The site on ribosome-binding factor A poses a mixed chemical problem. Aromatic and aliphatic side chains from a sheet and its neighboring helices form a greasy surface, while arginines and acidic residues lie around the rim. A partner has to cover the first and find an acceptable arrangement with the second. The target here comes from a Saprospiraceae bacterium, and the binder is a 63-residue miniprotein that meets it with two helices. Nothing has been assayed: all structures and effects on binding are computed.

Target sequence: MESKRQKQTAEVIRRHFGNVLLDQGSYIYGEAFVTITKVQVTPDISLAKIYLSVFNTNDKEGVVEKIRENVSSLKRNLGHRIRKHVRRIPQISFYNDDTLDEMYRLNQLFDKLYDQDQMGQEE

Starting binder: SEEEIEELIDRIDVLQDIKYLAIQKVRSSGSPDEELIKLIKFLIKKIAELKVALQEERKKANQ

Predicted structure:
């Protein structure tokens, strides 16, 4: 069970890190769109695990690795945005989370099949 | 259950943030990104579905 402090810290990080990526992301990974689905913070608030959702690329692991390579710059930007909300800035680790993209891709496939079925029936 | 209600609220909030960020990325680009626009439309639909599910779960909790 997460403490109130863990949940609040995770929420602050999730909200603000999305904007960090919107601001800096194109310089790191180009035209891919990266956002955050979940943040988990350790009980002692020393580490934040950031789960990334990556869109518009065929190389999701490459994008995540580029983000990891830039963690110091990204953490610095995050720190400037959240310093007044948290006592200290935790260390940051990144993980790929394909769940949303998989749901999106599956929905696009179903929409394509539905449109084909409707066109075949509307004669 | 109250756990399912909180999970739905959290999922809705997360998807709304992703939608906002996607919209901002489209606005900052010089031309429309068709894949990003399709993602935004999907998020609108999914958020609406989750809001209906949340409303139904709240009705069960009040019964």
């Amino acid at each position: 069970m997460e403490s109130k402090r863990q949940k609040q810290t995770a929420e602050v990080i999730r909200r603000h890190f999305g904007n960090v990526l919107l601001d800096q992301g194109s310089y790191i990974y180009g035209e891919a769109f990266v956002t955050i689905t979940k943040v988990q913070v350790t009980p002692d608030i020393s580490l934040a695990k950031i789960y990334l959702s990556v869109f518009n690329t065929n190389d999701k692991e490459g994008v995540v690795e580029k983000i990891r390579e830039n963690v110091s710059s990204l953490k610095r930007n995050l720190g400037h945005r959240i310093r007044k909300h948290v006592r200290r800035i935790p260390q940051i680790s990144f993980y790929n989370d394909d769940t949303l993209d998989e749901m999106y891709r599956l929905n696009q496939l179903f929409d394509k099949l539905y449109d084909q079925d409707q066109m075949g029936q509307e004669e | 259950s109250e756990e399912e209600i909180e999970e739905l609220i959290d999922r809705i909030d997360v998807l709304q943030d992703i939608k906002y960020l996607a919209i901002q990325k489209v606005r900052s680009s010089g031309s429309p990104d068709e894949e990003l626009i399709k993602l935004i439309k999907f998020l609108i639909k999914k958020i609406a579905e989750l809001k209906v599910a949340l409303q139904e779960e709240r009705k069960k909790a009040n019964q």

Edits always refer to the binder. Each mutant is built on the running best and compared with it, beginning with the starting design.

## Mutant 1: D13S+D17Q+L39V

Binder D13 and D17, on the first helix, form salt bridges with target R14 and R15 but also sit near the like-charged target E11. Binder L39, on the second helix, rests against target F33, F55 and Y104. When introduced into this binder, D13S+D17Q+L39V is predicted to impair binding.

The binder shifts. S13 hydrogen-bonds to target R14, Q17 to target T35 and the I36 backbone, and V39 now meets target L109 and F110. Binder E35 and K38 lose target Y104. Leaving the aromatic cluster and giving up salt bridges are both plausible costs, but this mutant cannot separate them.

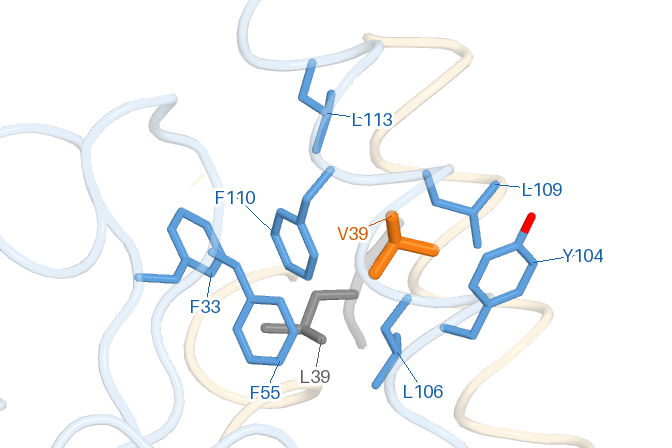
L39V near target F33, F55, Y104, L109 and F110, with the old side chain gray, the new one orange and target residues blue. Dashes in these pictures mark polar contacts in a single prediction; some don't hold up in repeat predictions, and the text doesn't count them.

## Mutant 2: D13F+E35K+L43G

Binder D13 pairs with target R14 and R15, binder E35 hydrogen-bonds to target Y104, and binder L43 touches target L100. Introducing D13F+E35K+L43G is expected to lower binding sharply.

No reliable complex emerges. Glycine removes a hydrophobic side chain and tends to loosen a helix, phenylalanine puts a ring among charges, and lysine reverses a charge. Any of these could contribute.

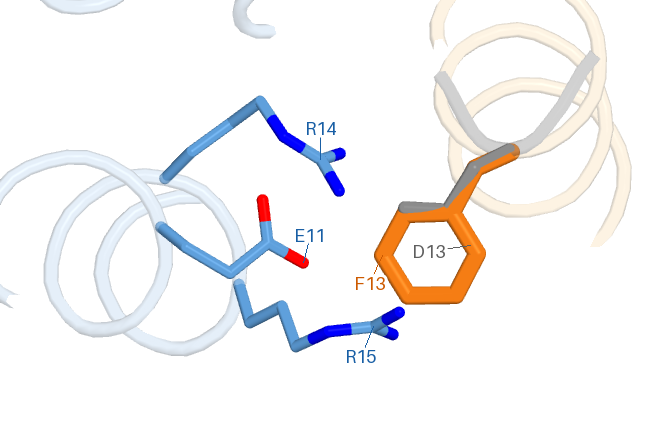
D13F, laid onto the earlier design's pose, beside target E11, R14 and R15.

## Mutant 3: A22M

The methyl group of binder A22, on the first helix, lies against target F33. The A22M variant is thought to leave this binder far less able to bind.

The prediction finds no dependable placement. Methionine is hydrophobic enough for an aromatic neighbor, so the likely problem is size: the helix seems to pass too close to the ring to admit a long side chain.

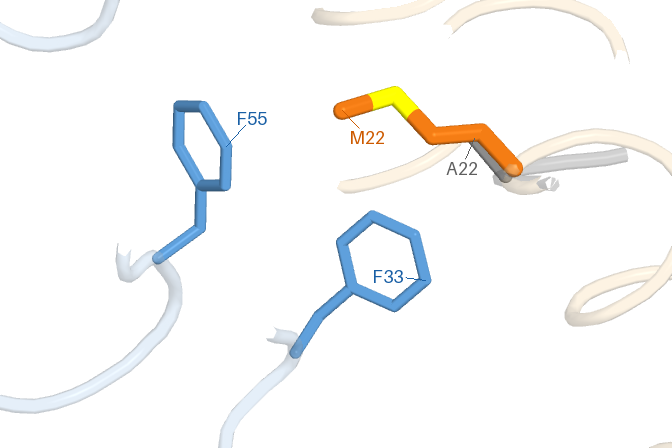
A22M with target F33 and F55.

## Mutant 4: V14T+E35N+L39Y

Binder V14 touches target R14 and T37, binder E35 bonds to target Y104, and binder L39 sits among target F33, F55 and Y104. With V14T+E35N+L39Y, predicted binding drops steeply.

There is no trustworthy pose to inspect. The result counts against the combination on this background, without showing which edit is responsible.

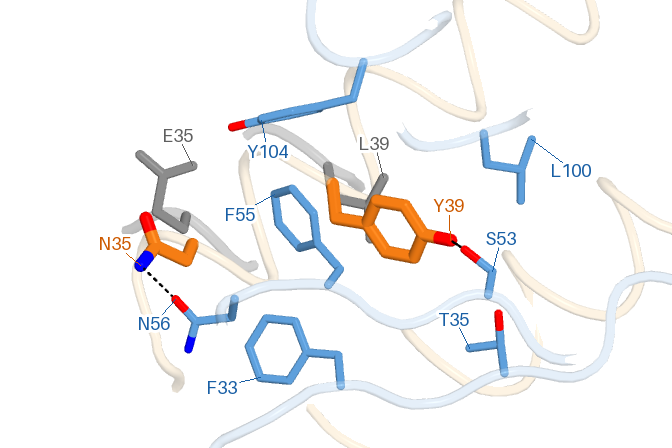
L39Y and E35N among target F33, F55, N56, L100 and Y104.

## Mutant 5: K25R

Binder K25 lays its side chain against target F33. When introduced into this binder, K25R impairs predicted binding.

R25 keeps that contact, adds a salt bridge to target E31, and hydrogen-bonds to the backbone of target E31 and A32. These apparent gains do not explain the result. One possibility is that bonds to an exposed loop fail to repay the cost of displacing water and fixing a flexible side chain.

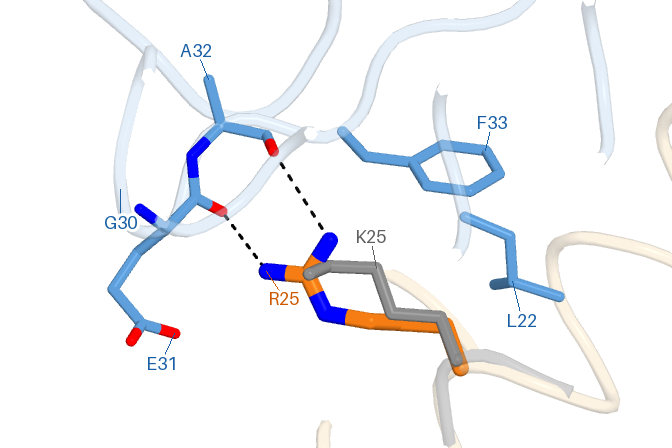
K25R near target E31, A32 and F33.

## Mutant 6: S28R

Binder S28, toward the end of the first helix, makes no lasting contact with the target. Introducing S28R is predicted to raise binding.

R28 reaches across target L22 and forms a salt bridge with target D23. Arginine probably suits this edge because it offers both a hydrocarbon stem for the leucine and a positive tip for the aspartate, where serine reaches neither. S28R is carried forward in the running best.

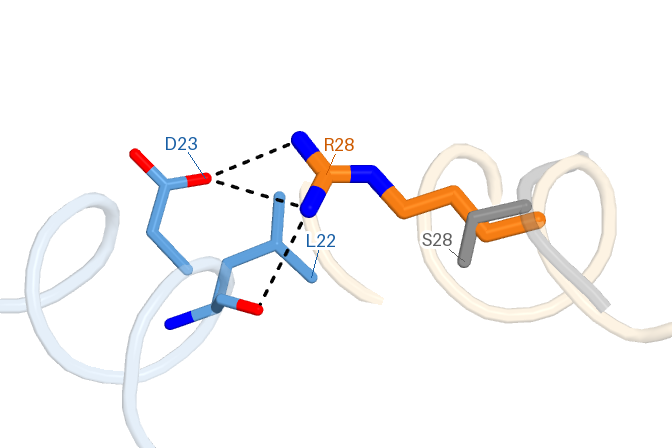
S28R with target L22 and D23.

## Mutant 7: A22G

Binder A22 meets target F33 through its methyl group. The A22G variant is thought to leave this binder about as able to bind as before.

G22 only grazes the ring. Taken with A22M, this suggests that the methyl contributes little and that staying small is what matters here. The running best keeps alanine.

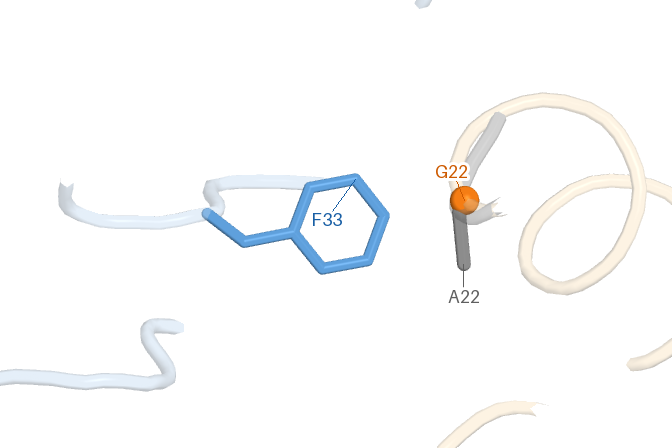
A22G beside target F33.

## Mutant 8: E35V

In the running best, binder E35 only brushes target N56 and Y104. With E35V, modelled binding holds roughly steady.

V35 settles against target N56. Trading an acid for a small hydrophobe makes little difference, so the carboxylate appears dispensable on this background. The edit is not kept.

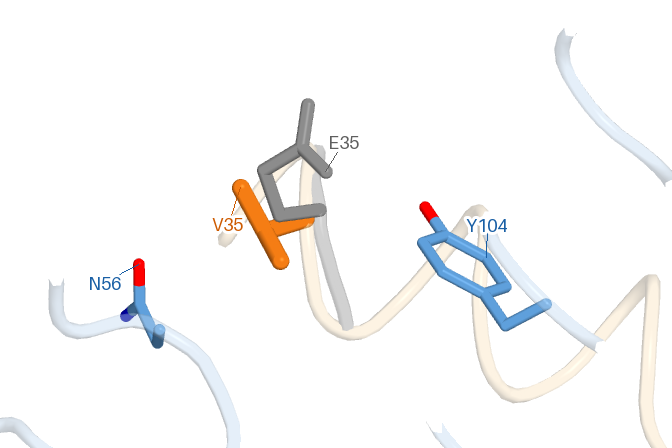
E35V near target N56 and Y104.

## Mutant 9: L21V

Binder L21 reaches from the first helix to target G18, N19, L22 and F33. When introduced into this binder, L21V is predicted to impair binding severely.

No credible pose remains. Target G18 has no side chain, which likely leaves a hollow that leucine fills. Valine is shorter and branches next to the backbone, so it probably cannot reach in, and it is also less comfortable in a helix.

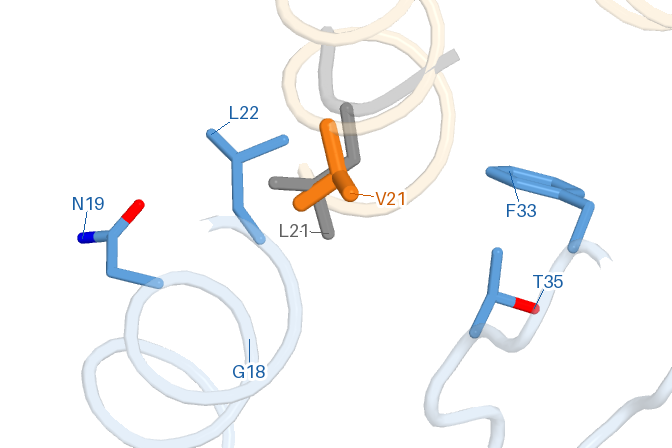
L21V with target G18, N19, L22, F33 and T35.

## Mutant 10: R11D

Binder R11, on the first helix, makes only glancing contact with target M103. Introducing R11D is expected to lower binding greatly.

The complex can no longer be placed with confidence, which so slight a contact does not explain. The charge reversal may matter, since it adds an acid to an already acidic stretch of the binder, and aspartate is a poorer helix former than arginine.

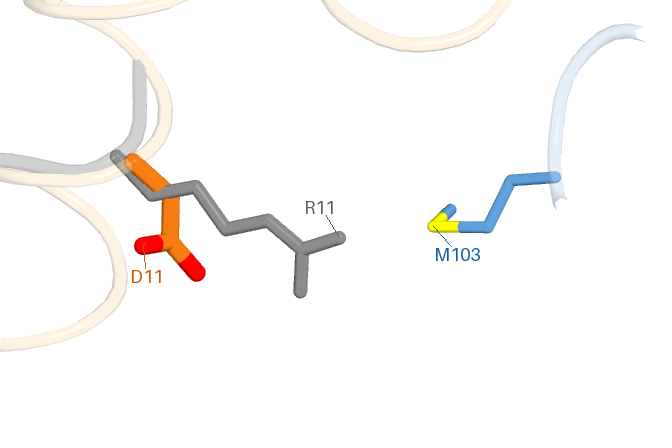
R11D, overlaid on the earlier design's pose, near target M103.

## Mutant 11: V14T+L39Y+Q55E

Binder V14 touches target R14 and T37, and binder L39 contacts target F33, F55 and Y104. Binder Q55, farther along the second helix, has no steady partner on the target. The V14T+L39Y+Q55E variant is thought to leave this binder better able to bind.

Y39 retains the aromatic neighbors and also reaches target L100. T14 keeps target T37, and E55 stays clear of the interface. Binder L36 gains target F55 and binder F42 gains target L100, while binder D13 loses its salt bridge to target R14. Fuller packing around the tyrosine is a plausible explanation, though no edit is isolated.

V14T and L39Y also appeared in mutant 4, which carried E35N and lacked S28R and Q55E, so their effect seems to depend on context. All three edits join the running best.

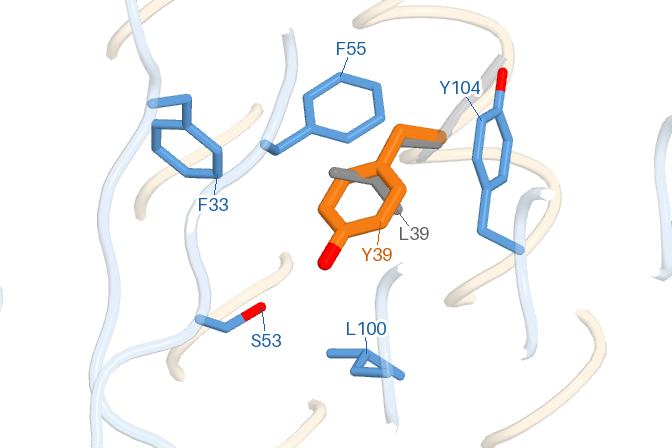
L39Y among target F33, S53, F55, L100 and Y104.

## Mutant 12: L15Q+I18L+A22V

Along the first helix, binder L15 touches target L100, binder I18 touches target T35, and binder A22 touches target F33. With L15Q+I18L+A22V, predicted binding falls a long way.

No convincing pose is found. Valine may crowd position 22, as methionine seemed to, but glutamine also makes a greasy contact polar and leucine changes the branching at 18. The blame cannot be divided.

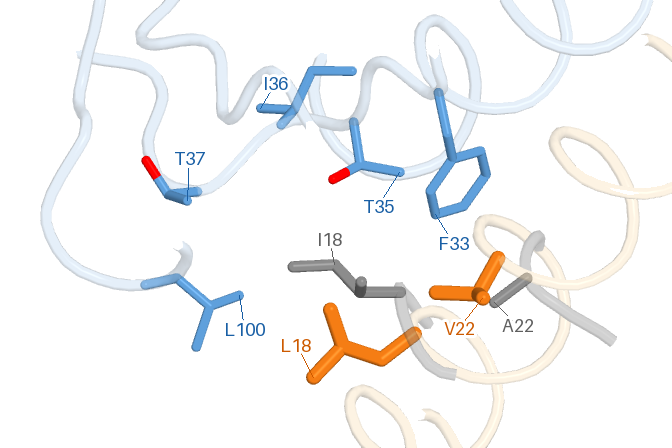
I18L and A22V, placed on the earlier design's pose, near target F33, T35, T37 and L100.

## Mutant 13: D13S

Binder D13 now sits at the limit of contact with target R14. When introduced into this binder, D13S has essentially no predicted effect on binding.

S13 hydrogen-bonds to target R14 and R15. A small neutral polar group apparently serves as well as an acid here. This hints that the loss in mutant 1 came from the other edits, although the background differs. The running best retains D13.

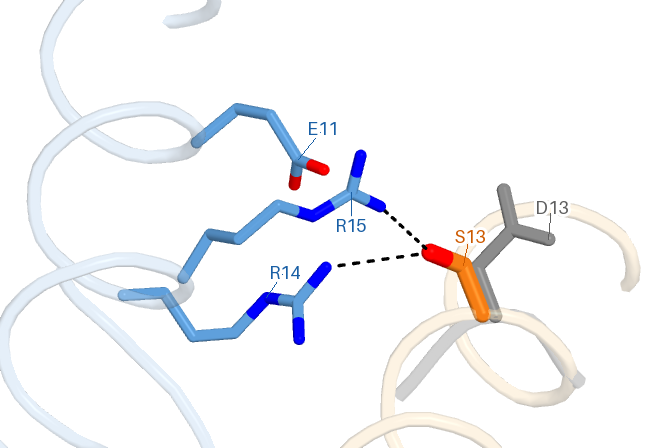
D13S beside target E11, R14 and R15.

## Mutant 14: I18L+L36S+F42L

Binder I18 rests on target T35. On the second helix, binder L36 covers target F33 and F55, and binder F42 spans target L100, M103, Y104 and N107. Introducing I18L+L36S+F42L is predicted to lower binding drastically.

The placement becomes unreliable. Shrinking both 36 and 42 probably uncovers much of the hydrophobic surface. I18L has appeared only alongside other edits, so its own effect is unknown.

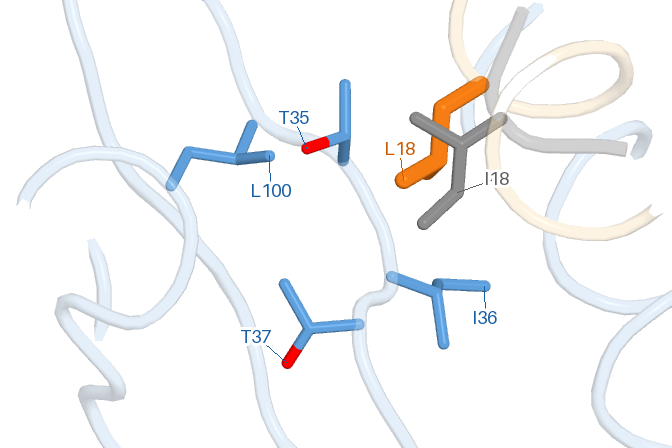
I18L with target T35, I36, T37 and L100.

## Mutant 15: Y39V

Binder Y39 sits between target F33, F55, L100 and Y104. The Y39V variant is thought to leave this binder much less able to bind.

V39 still touches target F55 and Y104 but misses target F33 and L100. Binder L36 also loses target F55, and binder E35 loses its hydrogen bond to target Y104. Valine seems too small to bridge the cluster, and this single edit shows that position 39 matters in its own right. Tyrosine stays.

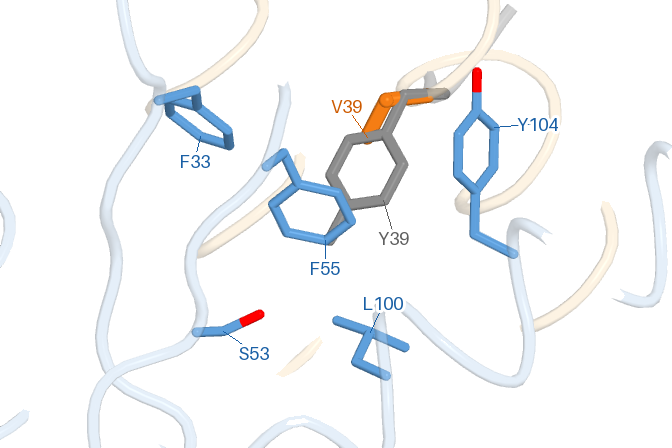
Y39V among target F33, F55, L100 and Y104.

## Mutant 16: E35R+Y39R+L43F

Binder E35 now lies against target F55 and hydrogen-bonds to target Y104. Binder Y39 fills the aromatic cluster, and binder L43 meets target L100. With E35R+Y39R+L43F, modelled binding drops heavily.

No well-defined complex results. Burying a charge at 39 is a likely cost, though the charge reversal at 35 and the added bulk at 43 could also contribute.

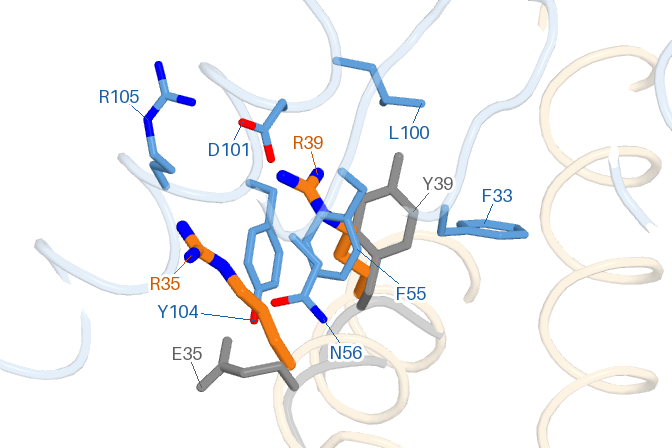
Y39R and E35R, laid onto the earlier design's pose, near target F33, F55, L100, Y104 and R105.

## Mutant 17: L36P

Binder L36, early in the second helix, lies across target F33 and F55. When introduced into this binder, L36P is expected to impair binding badly.

P36 keeps only target F33. Binder Y39 loses target L100, and the salt bridge from binder R28 to target D23 breaks, while binder K25 moves onto target G30 and E31. Proline offers less reach and no backbone NH, so it may both uncover target F55 and distort the helix.

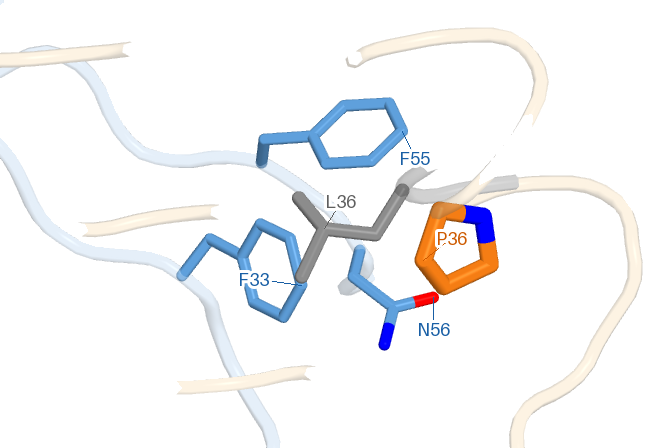
L36P with target F33, F55 and N56.

## Mutant 18: T14I+Q24F+Y39G

Binder T14 touches target T37, binder Q24 touches target L22, and binder Y39 contacts target F33, F55, L100 and Y104. Introducing T14I+Q24F+Y39G is predicted to lower binding by a wide margin.

The binder has no dependable pose. Given Y39V, removing the side chain at 39 could be enough to explain this, so little can be concluded about the other edits.

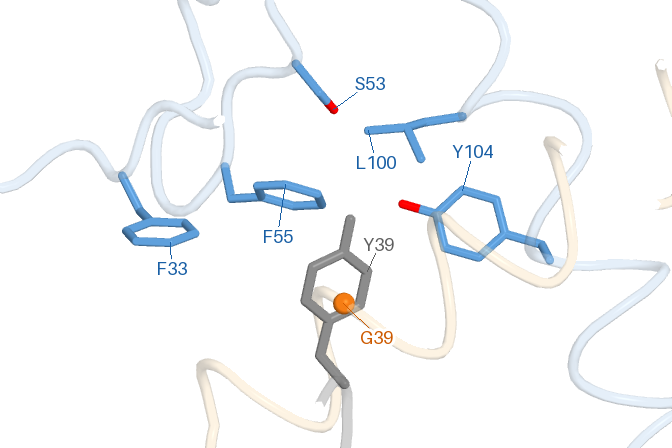
Y39G among target F33, S53, F55, L100 and Y104.

## Mutant 19: L21M

Binder L21 nestles among target G18, N19, L22, F33 and T35. The L21M variant is thought to leave this binder less able to bind.

M21 keeps these neighbors except target N19. The loss is milder than with valine on an earlier background. Methionine probably has the needed reach, but its flexible, unbranched chain fits the hollow less snugly than leucine.

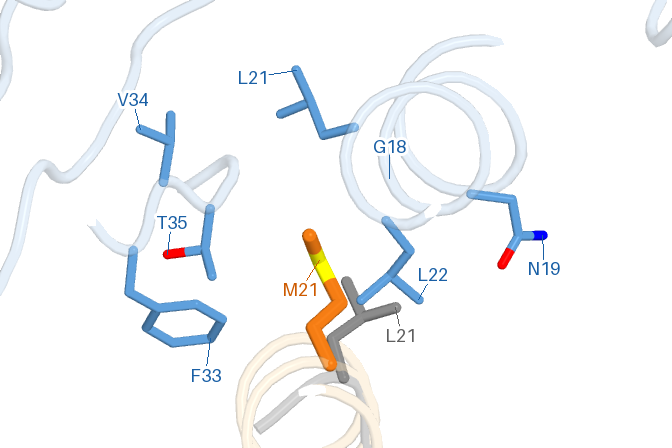
L21M with target G18, N19, L22, F33 and T35.

## What the target favors

The overall best is mutant 11, which differs from the start by V14T+S28R+L39Y+Q55E. Its modelled interface is confident, and it is predicted to bind far better than the starting design.

Final binder: SEEEIEELIDRIDTLQDIKYLAIQKVRRSGSPDEELIKYIKFLIKKIAELKVALEEERKKANQ

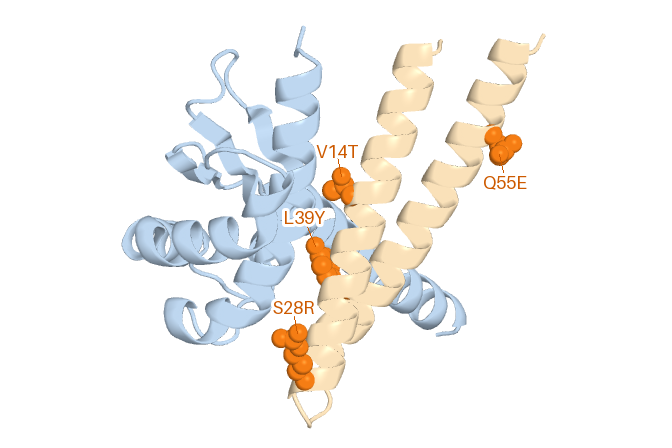
The whole final complex, with the target pale blue, the binder pale orange and the side chains that differ from the start as orange spheres.

The predictions favor a closely fitted hydrophobic center. Binder position 39 does best with a large side chain, here tyrosine, joining target F33, F55, L100 and Y104. Binder 21 favors leucine over target G18, binder 36 favors leucine against target F33 and F55, and binder 22 should stay as small as alanine or glycine. Binder L15, I18, F42 and L43 complete this surface, though they were changed only in combinations.

At the rim, the predictions favor arginine at binder 28, reaching target L22 and D23, and lysine over arginine at binder 25. Binder 13 tolerates serine, and binder 35 tolerates valine on the background tested. They disfavor bulk at 22, valine or methionine at 21, small residues at 39, proline at 36 and aspartate in place of binder R11.